The target is rhodocoxin, from Actinomycetes.

Target sequence: MPKITYIAVDATETVLDLPVGTSLMRGALTNDVDGIVGQCGGFAQCATCHVYVDPEDLDRLAPMEEEEDGMLDFTVCARADNSRLGCQVKVTDALDGLVVRLPESQA

Starting binder, a minibinder: QNVYRRPISRVLQRLWMERPDPAVRRVLRRIRRLFRANPEPDERVFEEVLRIFREHGFYEEAEELIRAVRAALQ

Here is the predicted structure of the unmutated complex.
């Protein structure tokens, strides 16, 4: 199973083995990782799963779709070039070792 | 956390969830451009957001934003 690292604001690292096809948001929620709240299914709900992808890993991700791009403009913490919505990033074997950082808040 | 971005984002998320009509889409599009250029908005950007809301008839939302920012600055 691919290994995904979540880094909290306090620098706590959580490394999870996640099944292929699991979103980063669902992986965090299922494993009680603090700092992701969102529900996928609506514009406003998806904006609460904001993550910052490690810059070294950013080009490993597929390009974001237009809907994700629009929603990232409305996250409560600032959008950066390495921002993604965790519900829109699905784990693949190619993403083994992916590192993401959680923002200070989602709401 | 940015004192202006948070309440603006929350109001826009609510408007979109409750009422995804053309007027809301126009406000979202204009504010999206401001946020892309100003990811950490300042008071000047906040005043422009208020102007955009008022131009499109969202007066209650503009007042809500003023109250939220005032409370955050206390």
């Amino acid at each position: 199973m691919p290994k995904i690292t979540y880094i909290a604001v306090d620098a706590t690292e959580t490394v999870l083995d996640l099944p292929v096809g699991t979103s980063l948001m669902r992986g965090a929620l299922t494993n009680d990782v603090d700092g992701i709240v969102g529900q996928c299914g609506g514009f406003a709900q998806c904006a609460t799963c904001h993550v910052y992808v490690d810059p070294e890993d950013l080009d490993r991700l597929a390009p974001m779709e237009e809907e994700e791009d629009g929603m990232l403009d409305f996250t409560v913490c600032a959008r950066a070039d390495n921002s993604r919505l965790g519900c829109q990033v699905k784990v693949t074997d190619a993403l083994d070792g992916l590192v993401v950082r959680l923002p200070e808040s989602q709401a | 956390q940015n004192v202006y971005r948070r309440p603006i984002s929350r109001v826009l998320q609510r408007l979109w969830m409750e009422r995804p009509d053309p007027a809301v889409r126009r406000v979202l599009r204009r504010i999206r451009r401001l946020f892309r250029a100003n990811p950490e908005p300042d008071e000047r950007v906040f005043e422009e957001v208020l102007r955009i809301f008022r131009e499109h008839g969202f007066y209650e939302e503009a007042e809500e934003l003023i109250r939220a920012v005032r409370a955050a600055l206390q």

All structures and effects described here come from computational prediction, and none has been measured.

## Trial 1

Problem: The parent, meaning the best design so far, is initially the starting binder. Its Gln13, in helix 1, hydrogen-bonds to the backbone of target Phe74. Is the Gln13Phe variant predicted to bind more strongly?

Solution: No, it appears to bind more weakly, so Gln13 stays. The variant has no reliable modelled pose. A phenyl ring cannot supply glutamine's hydrogen bond, and its bulk may also fit poorly here.

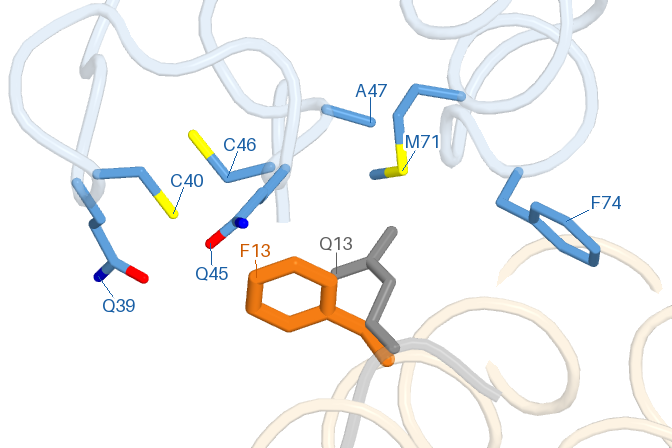
Gln13Phe near target Ala47, Met71 and Phe74, with the old side chain gray, the new one orange and target residues blue. These views use one predicted model apiece and draw its polar contacts as dashes; the description keeps to bonds found in a majority of the models.

## Trial 2

Problem: Gln1, in the binder's N-terminal loop, hydrogen-bonds to target Ser105. Would Gln1Pro be expected to help or hurt the interaction?

Solution: It is predicted to help, and the variant becomes the parent. Pro1 gives up the hydrogen bond and rests against target Cys77 and Glu104. A compact, rigid ring may settle on this surface more readily than a flexible polar chain.

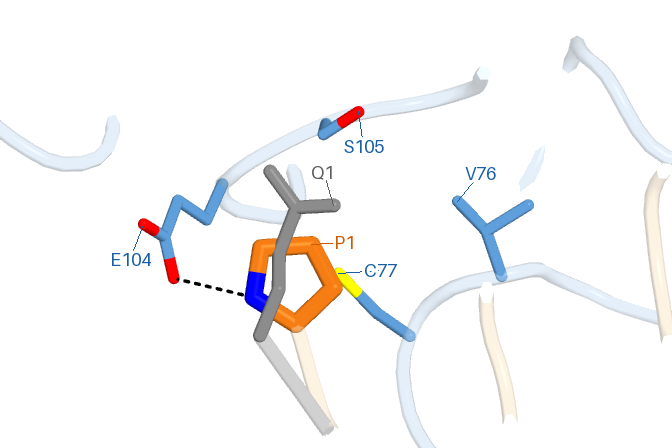
Gln1Pro with target Val76, Cys77, Glu104 and Ser105.

## Trial 3

Problem: In binder helix 1, Arg6 touches target Val76 and hydrogen-bonds to the Ala107 backbone. Ser9 bonds to the target backbone at Phe74 and Thr75 and touches Val76, while Trp16 lies against target Gln45 and Met71. What does Arg6Met + Ser9Tyr + Trp16Ile do to predicted affinity?

Solution: It lowers it sharply, and the parent stands. The model cannot place the variant with confidence. Tyrosine may be too large so close to the target backbone, but the loss of arginine's hydrogen bonding or tryptophan's broad ring could also be responsible.

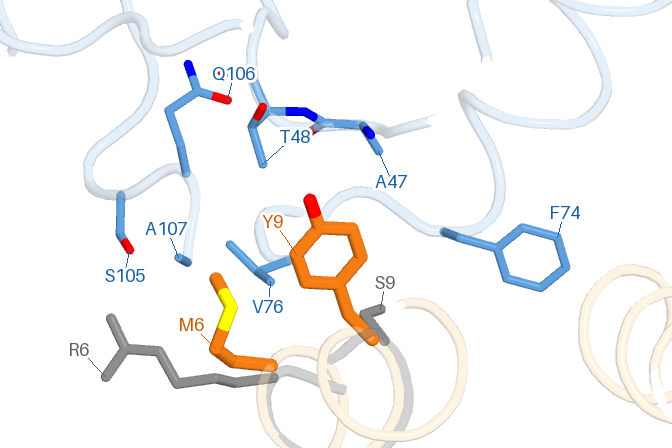
Ser9Tyr and Arg6Met laid onto the parent's pose, near target Phe74, Val76, Ser105 and Ala107.

## Trial 4

Problem: Binder Ser9 hydrogen-bonds to the backbone of target Phe74 and Thr75, beside Val76. Do the predictions argue for avoiding Ser9Ala?

Solution: Not necessarily; it is predicted to be neutral, and the parent keeps serine. Ala9 loses the hydrogen bonds but nestles against target Phe74 and Val76. This suggests that small size matters more here than the hydroxyl.

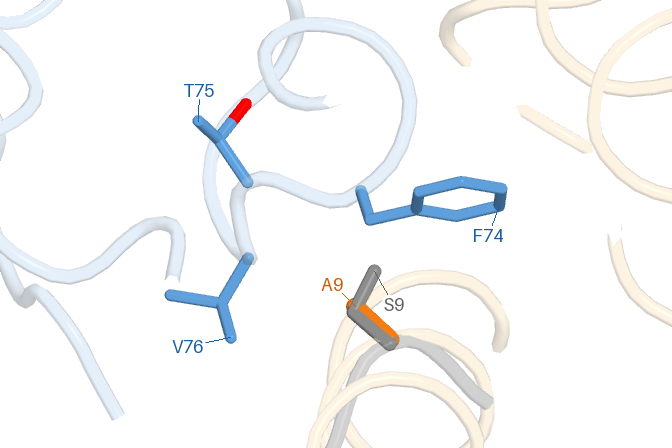
Ser9Ala with target Phe74, Thr75 and Val76.

## Trial 5

Problem: Met17, in binder helix 1, touches target Gln39. The claim is that Met17Leu gives a better predicted binder than the parent. Agree or disagree?

Solution: Disagree; the two are computed to be about equal, so Met17 stays. Leu17 makes no lasting target contact, while binder Arg6 gains one with target Ala107. Methionine's contact probably contributes little.

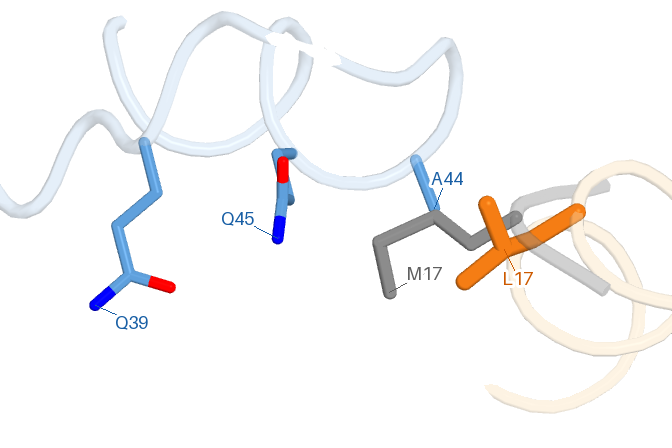
Met17Leu with target Gln39, Ala44 and Gln45.

## Trial 6

Problem: Binder Arg10, in helix 1, lies against target Ala107. Phe35, in helix 2, grazes target Asp73 and Phe74, and Phe46, in helix 3, has no persistent target contact. Is Arg10Glu + Phe35Leu + Phe46Ala predicted to bind more strongly?

Solution: Yes, it appears to, and all three substitutions enter the parent. Glu10 only brushes target Val76 and Ala107, Leu35 brushes Asp73, and Ala46 makes no lasting contact.

Elsewhere, binder Trp16 gains packing with target Phe74, and Arg36 with Asp73. Binder Arg6 and Leu28 lose their packing with target Val76 and Phe74 respectively, and Arg32 loses its salt bridge to Asp73. These mixed shifts do not explain the gain, and no single substitution can be credited.

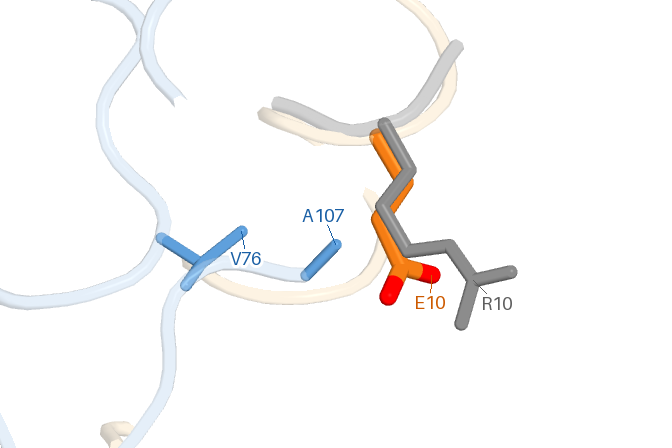
Arg10Glu with target Val76 and Ala107.

## Trial 7

Problem: Arg5, in binder helix 1, hydrogen-bonds to the target backbone at Asp73, Thr75 and Cys77 and to the Thr75 side chain. It also lies along target Val76, Cys77 and Ala78. Would Arg5Lys help or hurt in the model?

Solution: It hurts predicted binding badly, so Arg5 stays. Lys5 keeps only the backbone bonds to target Asp73 and Thr75 and the contact with Val76. Charge alone seems insufficient: arginine's flat guanidinium group donates hydrogen bonds over a span that lysine's amine cannot cover.

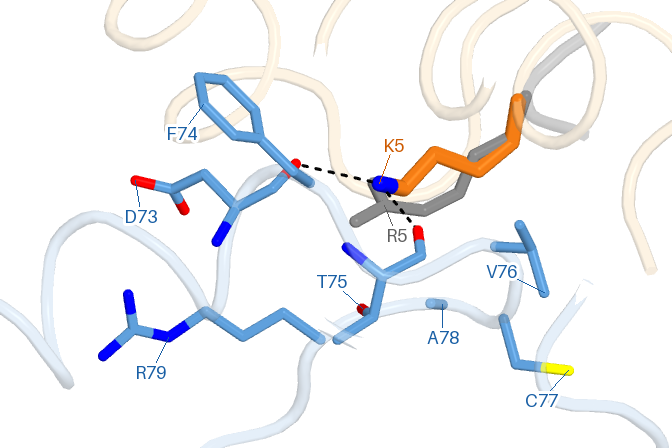
Arg5Lys with the target stretch from Asp73 to Arg79.

## Trial 8

Problem: Besides its hydrogen bonds, binder Arg5 packs along target Val76, Cys77 and Ala78. What does Arg5Val do to predicted affinity?

Solution: It lowers it greatly, and the parent is unchanged. No dependable pose emerges. Valine is short and has no side-chain donors, so it presumably neither reaches along the target loop nor bonds to it.

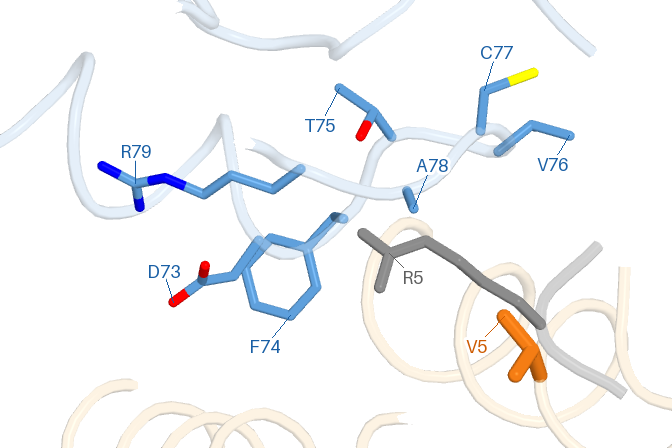
Arg5Val with target Asp73 through Arg79.

## Trial 9

Problem: Leu12, in binder helix 1, presses against target Phe74. Going by the predictions, should Leu12Ala be avoided?

Solution: No, it boosts predicted binding and is carried forward. Ala12 still touches target Phe74, and binder Ser9 now packs against that residue too. Binder Trp16 gains contact with target Gly70, and binder Arg19 forms a salt bridge with target Glu67. The smaller side chain may let helix 1 sit closer around the aromatic ring.

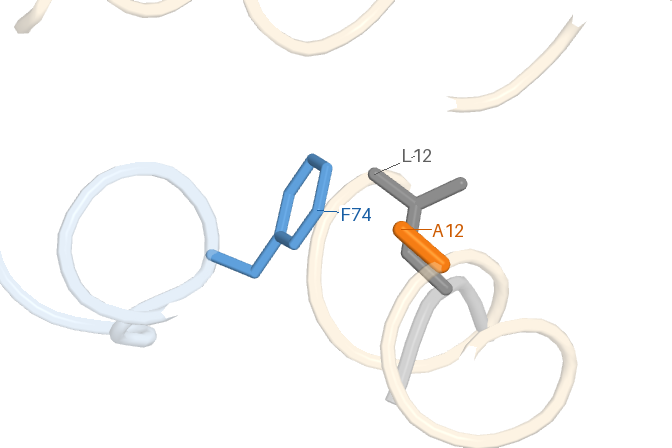
Leu12Ala with target Phe74.

## Trial 10

Problem: Binder Ser9 now touches target Phe74 and Val76 and retains its bonds to the Phe74 and Thr75 backbone. The claim is that Ser9Asp improves predicted binding. Agree or disagree?

Solution: Disagree; it is predicted to bind far worse, and Ser9 stays. Its placement on the target is uncertain. Unlike the tolerated alanine, aspartate adds bulk and negative charge, which probably suit neither the nearby backbone carbonyls nor the hydrophobic side chains.

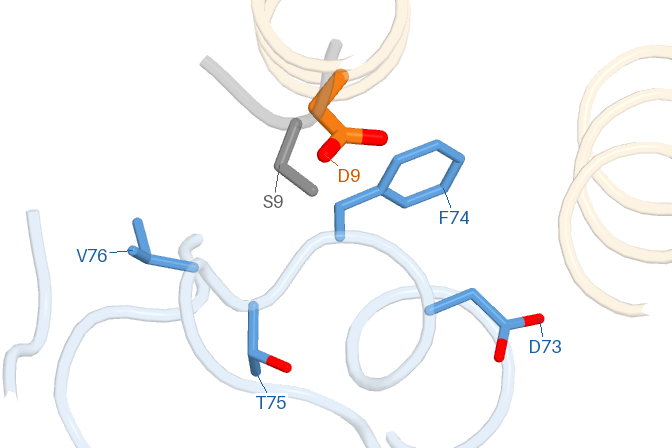
Ser9Asp with target Asp73, Phe74, Thr75 and Val76.

## Trial 11

Problem: Leu28, in binder helix 2, contacts target Phe74. Is the Leu28Ile variant predicted to bind more strongly?

Solution: No, it appears to bind much more weakly, so leucine remains. Ile28 still touches target Phe74, but contacts along binder helix 1 shift. Ser9 loses its backbone bond to target Thr75 and its packing with Val76, and Gln13 trades packing with target Ala47 for Met71 and Phe74. Isoleucine branches closer to the backbone, which may alter how both helices fit around the ring.

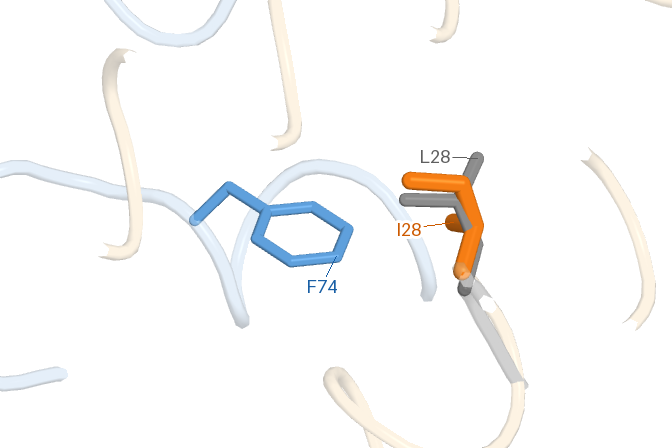
Leu28Ile with target Phe74.

## Trial 12

Problem: Binder Ser9 bonds to the target backbone at Phe74 and Thr75 and touches Phe74 and Val76. Binder Gln13 bonds to the target Phe74 backbone and touches Ala47, while binder Leu35 lies against Phe74. Would Ser9Ala + Gln13Leu + Leu35Ile be expected to help or hurt?

Solution: It hurts predicted binding, and none of the three is kept. Ala9 touches target Phe74, Leu13 touches Met71 and Phe74, and Ile35 only skims Asp73. Binder Arg5 gains a backbone bond to target Leu72, but Trp16 loses target Gly70 and Phe74, and Arg19 loses Glu67.

Ser9Ala was neutral in an earlier parent, so suspicion falls on the other two. Losing glutamine's hydrogen bond would fit the Gln13Phe result, although this trial cannot separate the causes.

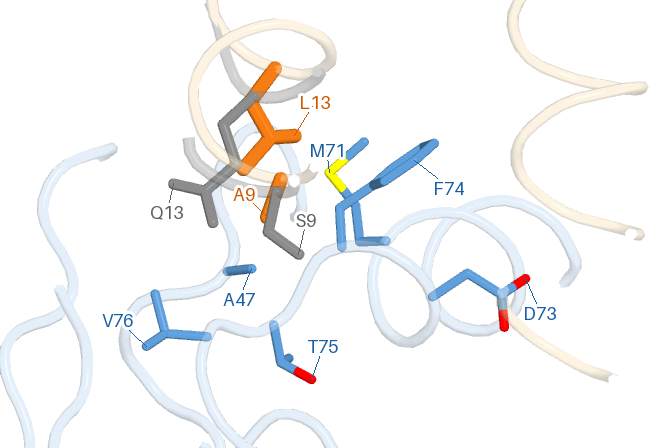
Gln13Leu and Ser9Ala with target Ala47, Met71, Phe74 and Val76.

## Trial 13

Problem: Arg36, in binder helix 2, lies against target Asp73 and forms salt bridges with Asp69 and Asp73. It also sits near the positive charge of target Arg79. What does Arg36Tyr do to predicted affinity?

Solution: It lowers it steeply, so Arg36 stays. The model finds no convincing arrangement for the complex. Pairing with the target's aspartates apparently outweighs any repulsion from its Arg79, and neutral tyrosine cannot form salt bridges.

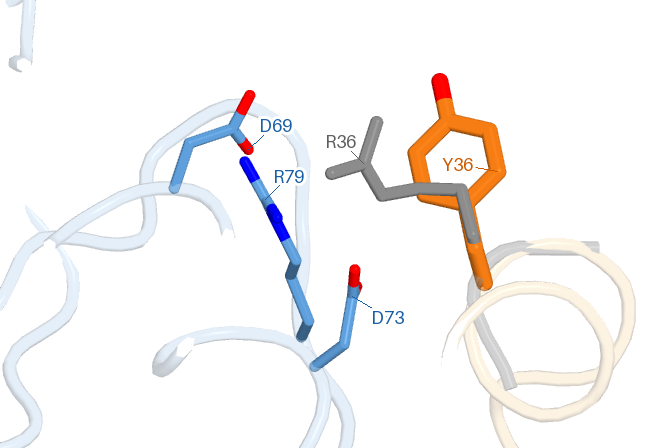
Arg36Tyr with target Asp69, Asp73 and Arg79.

## Trial 14

Problem: Binder Pro1 touches target Cys77, Glu104 and Ser105, and binder Arg5 bonds along the target's Asp73 to Cys77 stretch. Arg32, in binder helix 2, forms salt bridges with target Asp69 and Asp73 and lies against Gly70, Asp73 and Phe74, near Arg79. Do the predictions argue for avoiding Pro1Ala + Arg5Lys + Arg32Tyr?

Solution: Yes, predicted binding drops heavily, and the parent stands. No trustworthy pose is found. Arg5Lys was very damaging alone and could account for this, so the trial says little about the other substitutions.

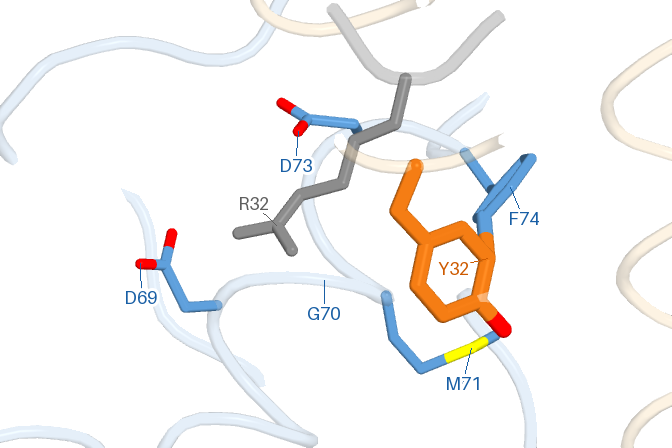
Arg32Tyr with target Asp69, Gly70, Asp73 and Phe74.

## Trial 15

Problem: Binder Arg32 pairs with target Asp69 and Asp73 while packing against Gly70, Asp73 and Phe74. The claim is that Arg32His makes a better predicted binder. Agree or disagree?

Solution: Disagree; it is computed to bind far worse, and arginine is retained. His32 touches and hydrogen-bonds to target Asp73 alone, and binder Arg19 loses its salt bridge to target Glu67. Shorter and mostly uncharged, histidine probably cannot span the acidic patch or reach the neighbouring ring.

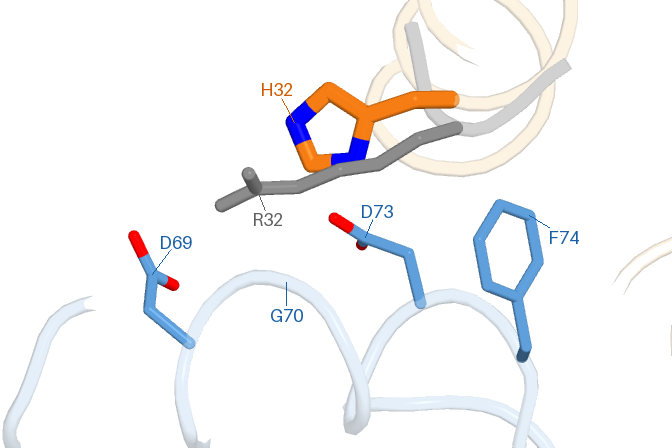
Arg32His with target Asp69, Gly70, Asp73 and Phe74.

## Trial 16

Problem: Met17, in binder helix 1, now only grazes target Gln45. Is the Met17Lys variant predicted to bind more strongly?

Solution: Yes, it appears to, and it becomes the parent. Lys17 has no lasting target contact, so the contacts do not explain the gain. Since leucine was neutral here, a general attraction between lysine and the acidic target is possible, but that remains conjecture.

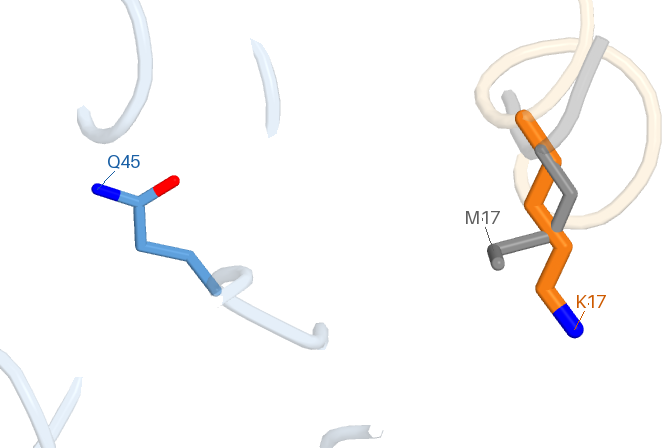
Met17Lys with target Gln45.

## Trial 17

Problem: Binder Ala12 and Leu28 both touch target Phe74, and Glu40, in a binder loop, touches target Ala78. Would Ala12Glu + Leu28Val + Glu40Asn help or hurt in the model?

Solution: It hurts predicted binding severely, and the parent is kept. The variant cannot be positioned reliably. Glu12 would put bulk and charge beside the target's ring, and Val28 branches near the backbone as Ile28 did. Either could be responsible, and an effect of Asn40 cannot be excluded.

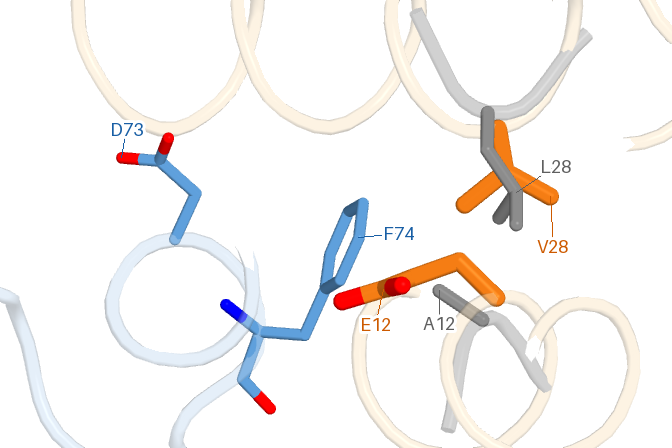
Ala12Glu and Leu28Val laid onto the parent's pose, with target Asp73 and Phe74.

## Trial 18

Problem: Binder Arg5 still bonds to target Asp73, Thr75 and Cys77 and packs along Val76 to Ala78. What does Arg5Leu do to predicted affinity?

Solution: It lowers it drastically, so Arg5 remains. The model settles on no credible pose. Leucine is longer than valine but equally lacks side-chain donors. Together with the lysine result, this suggests that the site needs both arginine's reach and its hydrogen-bonding geometry.

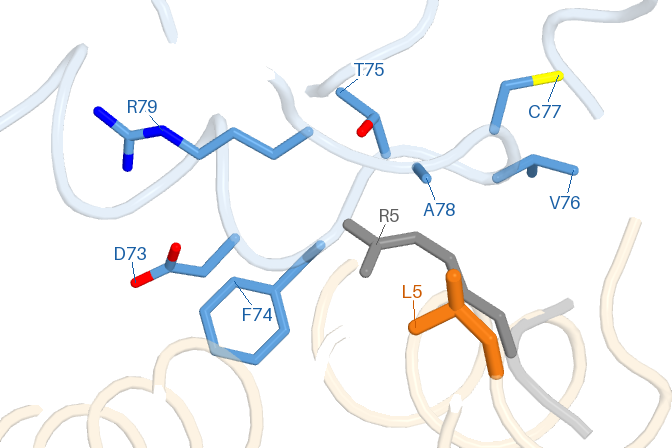
Arg5Leu with target Asp73 through Arg79.

## Trial 19

Problem: Binder Arg36 pairs with target Asp69 and Asp73, close to target Arg79. Going by the predictions, should Arg36Glu be avoided?

Solution: Yes, predicted binding drops a long way, and Arg36 stays. Glu36 still touches target Asp73, but now sets negative charge against negative charge. Binder Arg19 loses its salt bridge to target Glu67, and binder Glu40 loses contact with target Ala78. As with tyrosine, the aspartates seem to need a positive partner here.

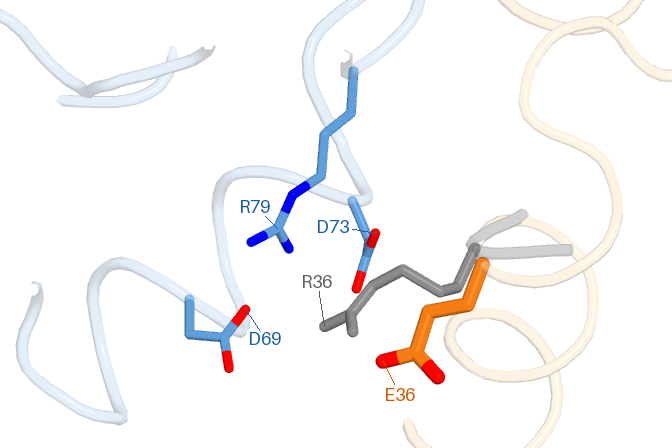
Arg36Glu with target Asp69, Asp73 and Arg79.

## What the predictions favor

The best design comes from trial 16 and carries Gln1Pro + Arg10Glu + Leu12Ala + Met17Lys + Phe35Leu + Phe46Ala. It is predicted to bind far better than the starting binder, and its interface is modelled with confidence.

Final sequence: PNVYRRPISEVAQRLWKERPDPAVRRVLRRIRRLLRANPEPDERVAEEVLRIFREHGFYEEAEELIRAVRAALQ

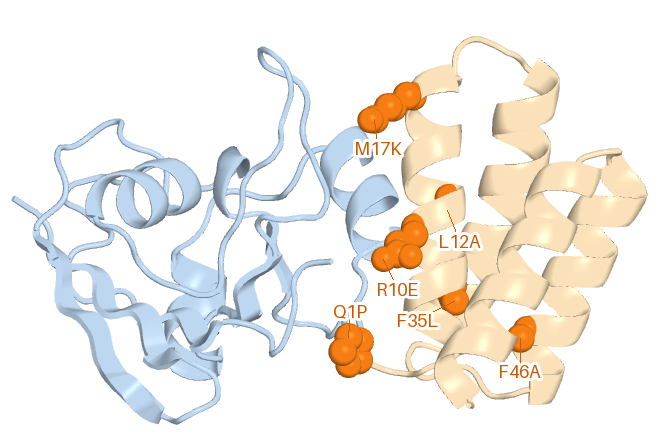
The final complex, with the target pale blue, the binder pale orange and side chains that differ from the start as orange spheres.

The predictions favor a close fit around target Phe74, which binder Ser9, Ala12, Trp16, Leu28, Ile31, Arg32 and Leu35 surround. They favor small side chains at binder position 9 (serine or alanine) and position 12 (alanine), leucine at 28, and glutamine at 13, where it bonds to the target backbone.

They also favor arginine at binder position 5, bonding along target Asp73 to Cys77, and at 32 and 36, facing target Asp69 and Asp73. At the edges, proline suits binder position 1, and binder Arg19 pairs with target Glu67. Lysine at 17 and the joint substitutions at 10, 35 and 46 are favored for reasons the contacts leave open.

The predictions argue against replacing binder Arg5, Arg32 or Arg36, even with lysine in the case of Arg5. They also disfavor negative charge at binder positions 9 and 36, an aromatic ring at 13 and branching near the backbone at 28.